RsmD is a bacterial methyltransferase that modifies guanine 966 of 16S ribosomal RNA. The site of interest spans a helix, the loops near it and neighboring strands.

Target sequence: MRITSGQYRGRVLEGPKSDKVRPTSDKVRQAIFNILNHGAKPLDGASVLDLFCGTGGLGIEALSNGASAVHFVDMDTSLIRKNIDKLGIGDEAQVTRKDVLKFHTPKTYDFIFMDPPYHMELAHKTLEHLQSLGVMKPDSLLIVETEKEAKLPPSFKIIQEKIYGDIKVSFLEQDQ

The starting design, a 69-residue helical minibinder: MTELERIVAKMSKEQLLALYDRVRDRLIQLYKRRREVAGKDPVAYRRLTEEVRETWSIITAIVEAMEAQ

This is the structural model for those sequences.
């Protein structure tokens, strides 16, 4: 797993076996950030939340493209802690070992990444939890990776959707 | 393939970059206008959100066309 853009481009992340999920691969992550970097909302100086962070690939890519801080949340934080140390980004990273469905914070974030284990129940439950948390500003962008068939709660406005093989990436704003 | 995708697929790199600059500037202004009406004019807010969605679609098409070159 490799950072695809920005100041850490080419750096290799510690990761588990790549076959547990279709690779949300360097290619898919590159495509996401190519869209984000060409959008109106700058990553530079942004605050980021990375839910189900795993290796931290999404959040670390955001830091590489100028995000000022990333909050990583996962039940297992061993990989993200190794990668933070490997890259020397401890000052920009906050790590919380917690079930995402039980996570609470008073903070809001400019970008929120969410790559839950593939089953529709968890993605849907997490989106409902996020809405009740108040972690999104009106212009905050939530990026969700799901299976193609996943249906998202109507409480979120879909700004853009892209299909990459069997994966759907949805760009969401909170409905006013 | 949408009509938009067909149109941008035929454009040169120079044409794509010029179009991108205009469309990005529009998207920035749409978000600014939407923030100005937030909590004040729900009809305008919804209309501007629709324009934001449409403009994102154009940016995505441009970015994908540039990657294909």
């Amino acid at each position: 797993m490799r950072i695809t853009s920005g100041q850490y481009r080419g750096r290799v992340l510690e990761g588990p076996k790549s076959d547990k999920v279709r690779p949300t691969s360097d290619k898919v992550r590159q495509a996401i950030f190519n869209i984000l970097n060409h959008g109106a909302k700058p990553l530079d100086g942004a605050s980021v939340l990375d839910l189900f962070c795993g290796t931290g690939g999404l959040g670390i890519e955001a830091l590489s493209n100028g995000a000022s801080a990333v909050h990583f949340v996962d039940m297992d934080t061993s990989l993200i802690r190794k990668n933070i140390d490997k890259l020397g980004i401890g000052d920009e990273a906050q790590v919380t070992r917690k079930d995402v469905l039980k996570f609470h914070t008073p903070k809001t974030y400019d970008f929120i990444f969410m790559d839950p284990p593939y089953h529709m129940e968890l993605a849907h439950k997490t989106l409902e939890h996020l809405q009740s948390l108040g972690v999104m500003k009106p212009d905050s962008l939530l990026i969700v990776e799901t299976e193609k068939e996943a249906k998202l709660p109507p409480s979120f406005k879909i700004i853009q959707e892209k299909i990459y093989g069997d994966i759907k990436v949805s760009f969401l704003e909170q409905d006013q | 393939m949408t009509e938009l995708e067909r149109i941008v697929a035929k454009m040169s790199k120079e044409q794509l970059l010029a179009l991108y600059d205009r469309v990005r500037d529009r998207l920035i202004q749409l978000y600014k206008r939407r923030r100005e009406v937030a909590g004040k004019d729900p009809v305008a807010y919804r209309r501007l959100t629709e324009e934001v969605r449409e403009t994102w679609s154009i940016i995505t098409a441009i970015v994908e066309a540039m990657e294909a070159q």

All structures and outcomes here come from structure prediction, not from binding measurements. Each trial is compared with the baseline, the best design up to that point.

What does Y20R do? The starting design has no reliable placement on the target, so Tyr20, in the binder's second helix, has no contacts to assign.

Result: The substitution is predicted to boost binding greatly, and it becomes the baseline. Arg20 packs against target His38 and hydrogen-bonds to it, which may anchor the binder.

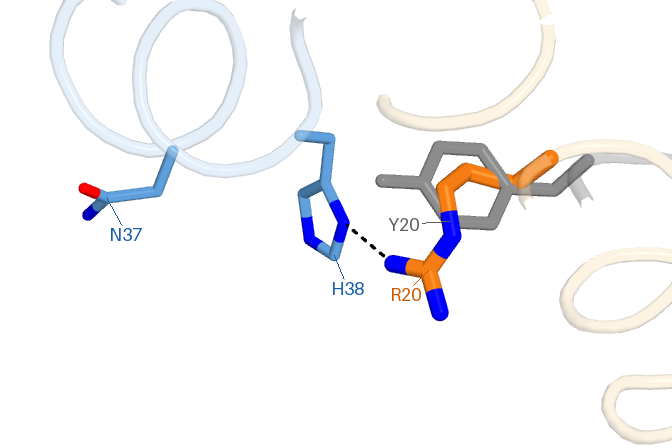
Y20R near target Asn37 and His38, with the old side chain gray, the new one orange and target residues blue. In every panel, a dashed line is a polar contact in that particular model; the text counts only contacts that most of the models share.

What about V63G? Val63, in the binder's third helix, rests on target Asn34, Ile35 and His38.

Result: The variant scores below the baseline. Gly63 makes only a backbone hydrogen bond to target Asn34, and binder Glu67 loses its bond to that residue. Removing the side chain probably leaves a gap, and glycine also tends to weaken helices.

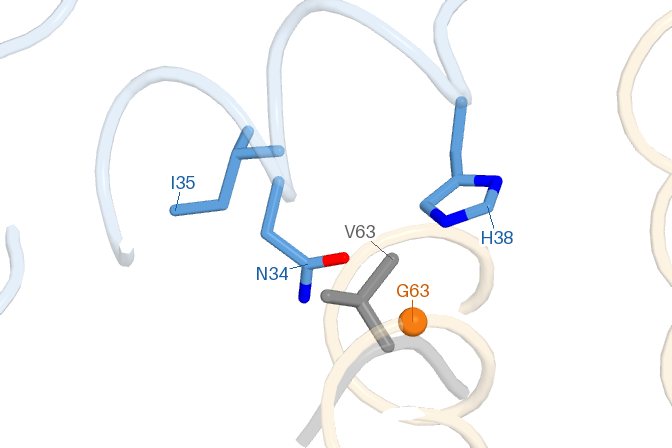
V63G with target Asn34, Ile35 and His38.

How does Y31L/R35I/A38R fare? In the second helix, Tyr31 packs on target Ala40, Asp139 and Glu173 and hydrogen-bonds to Glu173, while Arg35 forms a salt bridge with Asp139. The binder's loop residue Ala38 grazes target Gln176.

Result: Predicted binding diminishes. Arg38 reaches target Pro138 and Gln176, but Leu31 only brushes Ala40, the new isoleucine has no lasting contact, and binder Arg34 loses its bridge to Asp139. Losing polar partners for this acidic patch is a plausible cause.

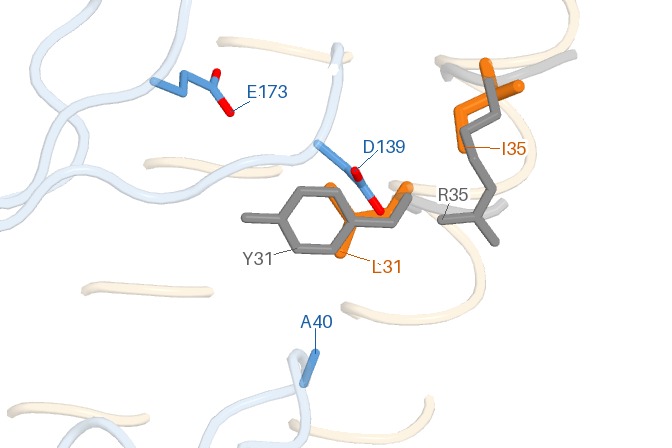
Y31L and R35I with target Ala40, Asp139 and Glu173.

And A38H by itself? Binder Ala38 has just that faint contact with target Gln176.

Result: The score is essentially unchanged, so the baseline stays. The histidine settles against target Pro138, a peripheral contact that seems to add little.

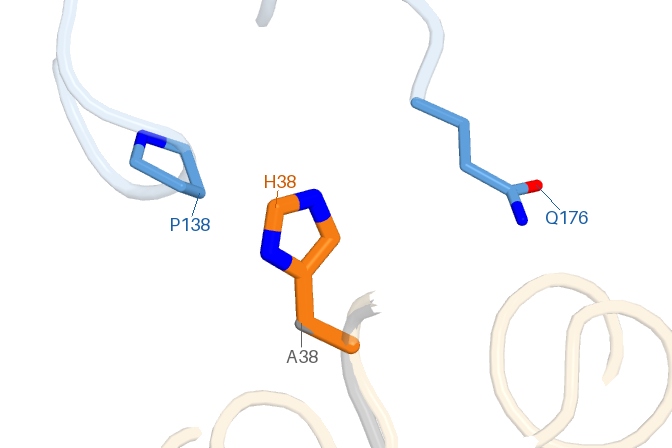
A38H with target Pro138 and Gln176.

What happens with R20Y/T60Y? Arg20 holds target His38. Thr60, in the third helix, packs on target Ile35, Gln160 and Lys162 and hydrogen-bonds to Gln160.

Result: The pair is predicted to destabilize the complex severely, leaving no dependable pose. Restoring the original Tyr20 could account for this alone, so we learn little about Tyr60.

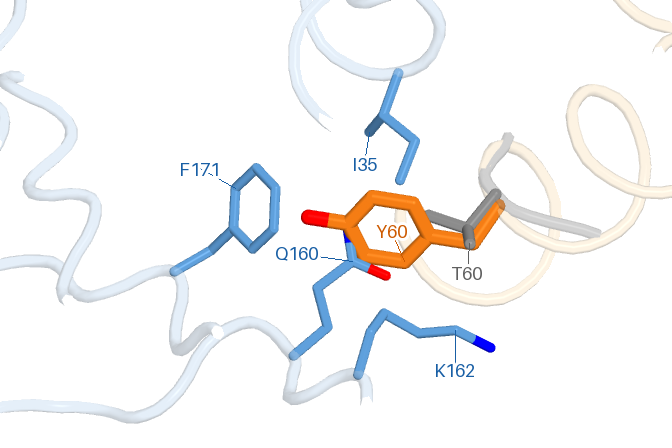
T60Y laid onto the earlier design's pose, with target Ile35, Gln160, Lys162 and Phe171.

What does T60L do? It replaces the same threonine, whose hydroxyl can bond to target Gln160, with a larger, nonpolar side chain.

Result: The variant scores about level with the baseline and is not adopted. Leu60 still packs on target Ile35 and Gln160, while binder Ser57 picks up a hydrogen bond to Gln160. The hydroxyl at position 60 appears dispensable.

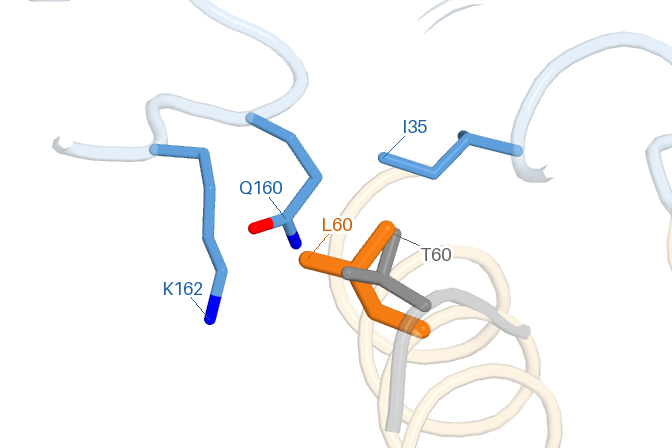
T60L with target Ile35, Gln160 and Lys162.

How about Y31W/R34F? Tyr31 hydrogen-bonds to target Glu173, and Arg34, also in the second helix, forms salt bridges with Asp139 and Glu173.

Result: This design scores far below the baseline, and its position on the target becomes uncertain. Two bulky rings probably suit the acidic patch poorly, though their effects cannot be separated.

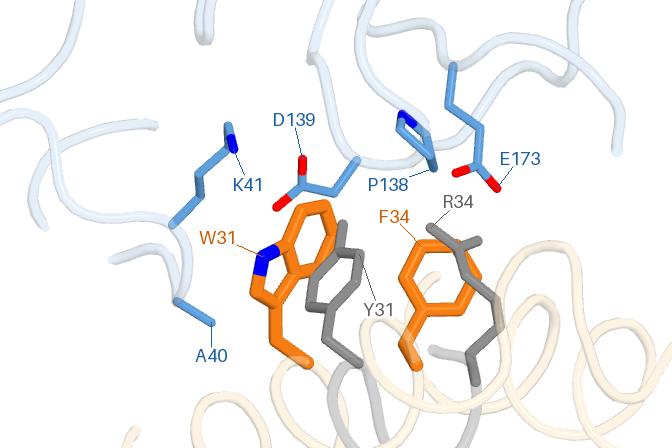
Y31W and R34F with target Ala40, Lys41, Pro138, Asp139 and Glu173.

What is the effect of W56H? Trp56, in the third helix, lies against target Ile35, Gly39, Leu141 and Ile159.

Result: This single substitution is predicted to diminish binding sharply, and no clear pose remains. Histidine is likely too polar for this largely hydrophobic surface between the target's helix and strands.

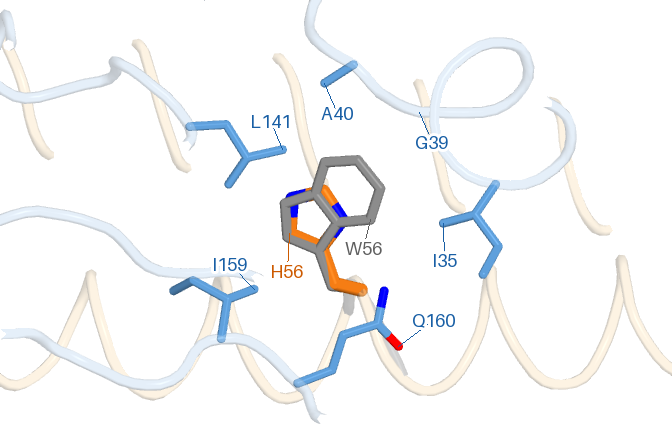
W56H laid onto the earlier design's pose, with target Ile35, Gly39, Ala40, Leu141, Ile159 and Gln160.

What comes of Y45T/T60E? Tyr45, early in the third helix, packs on target Gln176, while Thr60 sits against Ile35, Gln160 and Lys162.

Result: The complex is predicted to be strongly destabilized, with no trustworthy placement. Burying a charge beside target Ile35 could be costly despite the nearby lysine, but losing the tyrosine may matter too.

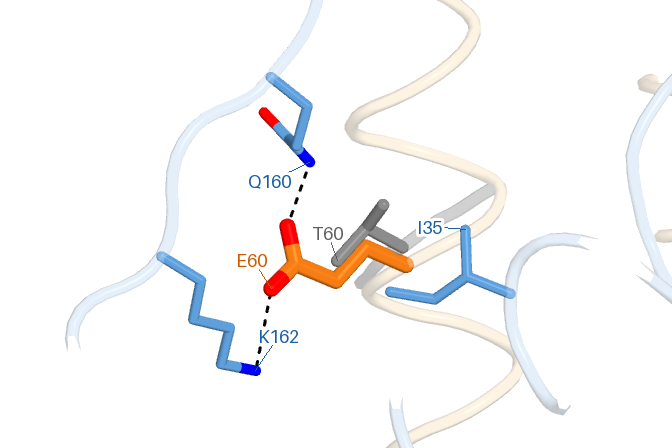
T60E with target Ile35, Gln160 and Lys162.

How does R53K/I59L compare? In the third helix, Arg53 packs on target Ile158 and Ile159 and hydrogen-bonds to the backbone of Ile158. Ile59 leans on target His38.

Result: The pair scores above the baseline and takes its place. Lys53 keeps only the Ile159 contact, and Leu59 merely skims target His38 and Gly39. Binder Trp56 trades Gly39 for target Gln160 and Phe171, and Tyr31 leaves Asp139. The tryptophan's repacking may help, but it also appeared with Y31L/R35I/A38R, so the contacts do not fully explain the gain.

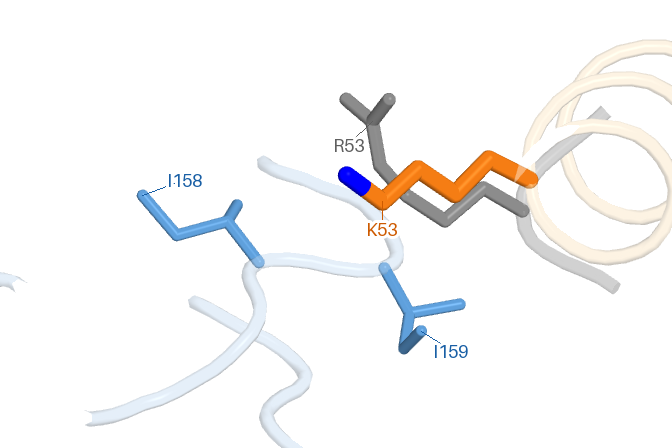
R53K with target Ile158 and Ile159.

What about Y31N? In the current baseline, Tyr31 packs on target Ala40 and hydrogen-bonds to Glu173.

Result: The substitution is predicted to diminish binding. Asn31 has no consistent contact, although binder Arg24 now touches target Ala40. Asparagine can form hydrogen bonds, but it probably lacks the reach and packing surface of tyrosine.

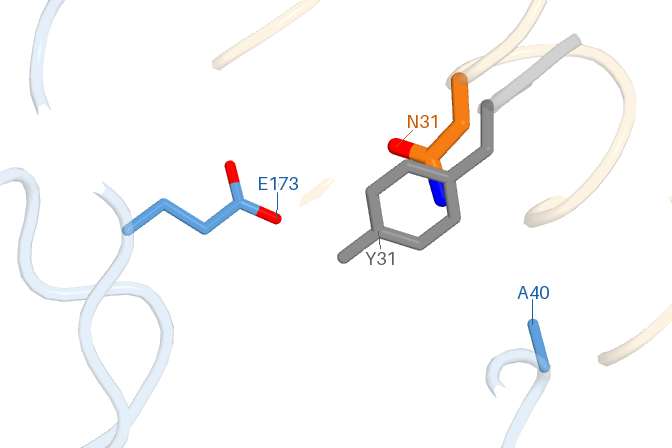
Y31N with target Ala40 and Glu173.

What does R20K/M66R bring? Arg20 and the third helix's Met66 both pack on target His38, and Arg20 also hydrogen-bonds to it.

Result: The design scores below the baseline. Lys20 preserves the arginine's interactions and binder Arg24 joins in on His38, but Arg66 hardly reaches it. Lost methionine packing is one possible reason, though neither substitution is tested alone.

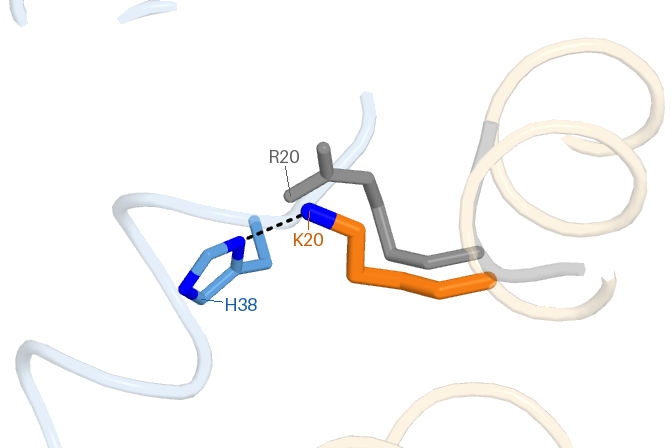
R20K with target His38.

How does L27I/I28L/E67D turn out? Leu27 and Ile28, in the second helix, pack on target Ala40. Glu67, near the binder's end, hydrogen-bonds to target Asn34.

Result: Predicted binding is greatly diminished. All three replacements keep their partners, and binder Arg24 gains hydrogen bonds to the backbone of target His38 and Gly39, while Tyr31 slips off Ala40. These modest shifts do not explain so large a drop.

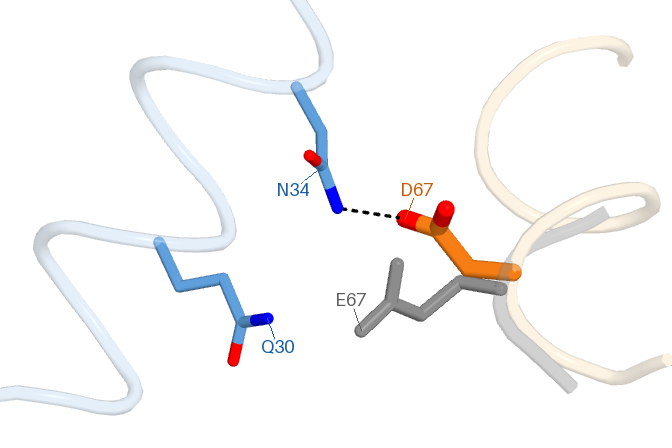
E67D with target Gln30 and Asn34.

What happens with L4A/W56F/T60V? Leu4, in the first helix, has no regular target contact. Trp56 now covers target Ile35, Leu141, Ile159, Gln160 and Phe171, and Thr60 still bonds to Gln160.

Result: The combination is predicted to stabilize the complex and becomes the baseline. Phe56 keeps the tryptophan's partners except Leu141, Val60 keeps the threonine's packing without its hydrogen bond, and Leu59 settles onto target His38. Ala4 stays clear of the target. A snugger nonpolar fit seems plausible, but no single substitution can be credited.

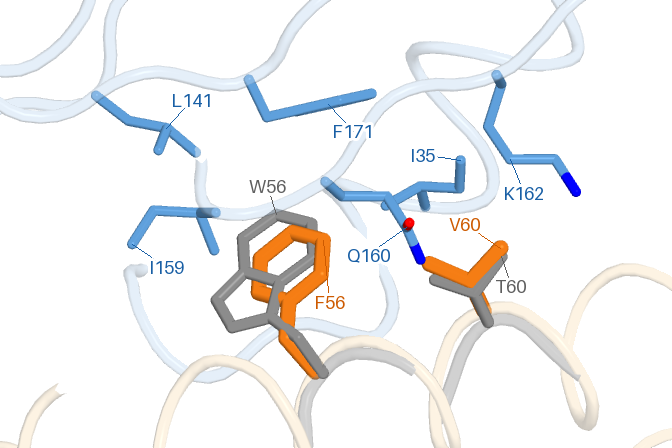
W56F and T60V with target Ile35, Leu141, Ile159, Gln160, Lys162 and Phe171.

What does R20E/R34V do? Arg20 engages target His38. Arg34 bridges to target Asp139 and Glu173, though it also lies near the like-charged Lys157.

Result: The variant scores far below the baseline. Glu20 still packs on and bonds to target His38, but Val34 touches only Pro138. Binder Tyr45 loses a hydrogen bond to target Lys157, and Met66 leaves His38. The missing salt bridges are a likely cause, although the charge reversal at position 20 may contribute.

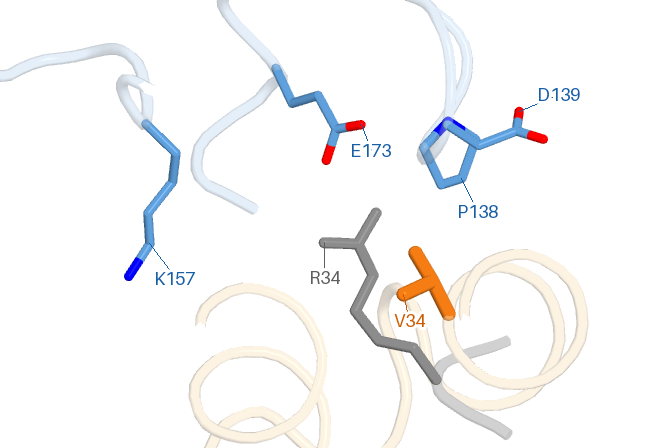
R34V with target Pro138, Asp139, Lys157 and Glu173.

The best design carries L4A/Y20R/R53K/W56F/I59L/T60V. It scores far above the start and has a confidently predicted interface.

Final sequence: MTEAERIVAKMSKEQLLALRDRVRDRLIQLYKRRREVAGKDPVAYRRLTEEVKETFSILVAIVEAMEAQ

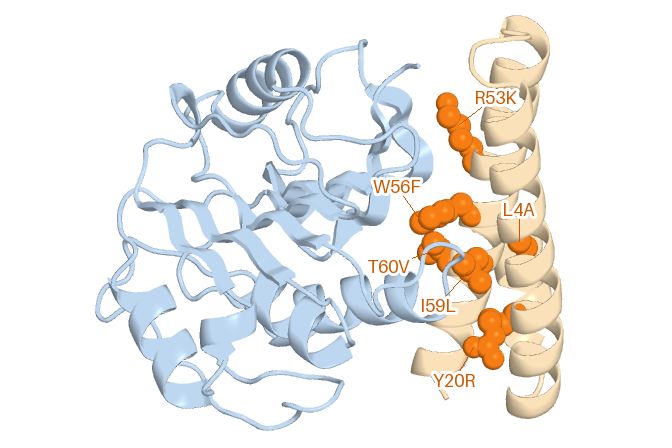
The whole final complex, with the target pale blue, the binder pale orange and side chains that differ from the start as orange spheres.

The predictions favor a binder whose second and third helices share the work. Around target His38, they favor arginine at position 20, supported by Leu59 and Met66. Across target Ile35 and the adjacent strands, they favor a hydrophobic aromatic at 56, an uncharged side chain such as valine at 60, and valine at 63. The acidic patch of Asp139 and Glu173 appears to want a long hydrogen-bonding side chain like Tyr31, plus positive charge from Arg34 and Arg35, though those arginines were only changed alongside other residues.

The clearest things to avoid in these models are tyrosine at 20, asparagine at 31, histidine at 56 and glycine at 63. Combinations that strip charge from the residues facing the acidic patch also score poorly, and even conservative swaps around target Ala40 and Asn34 deserve caution.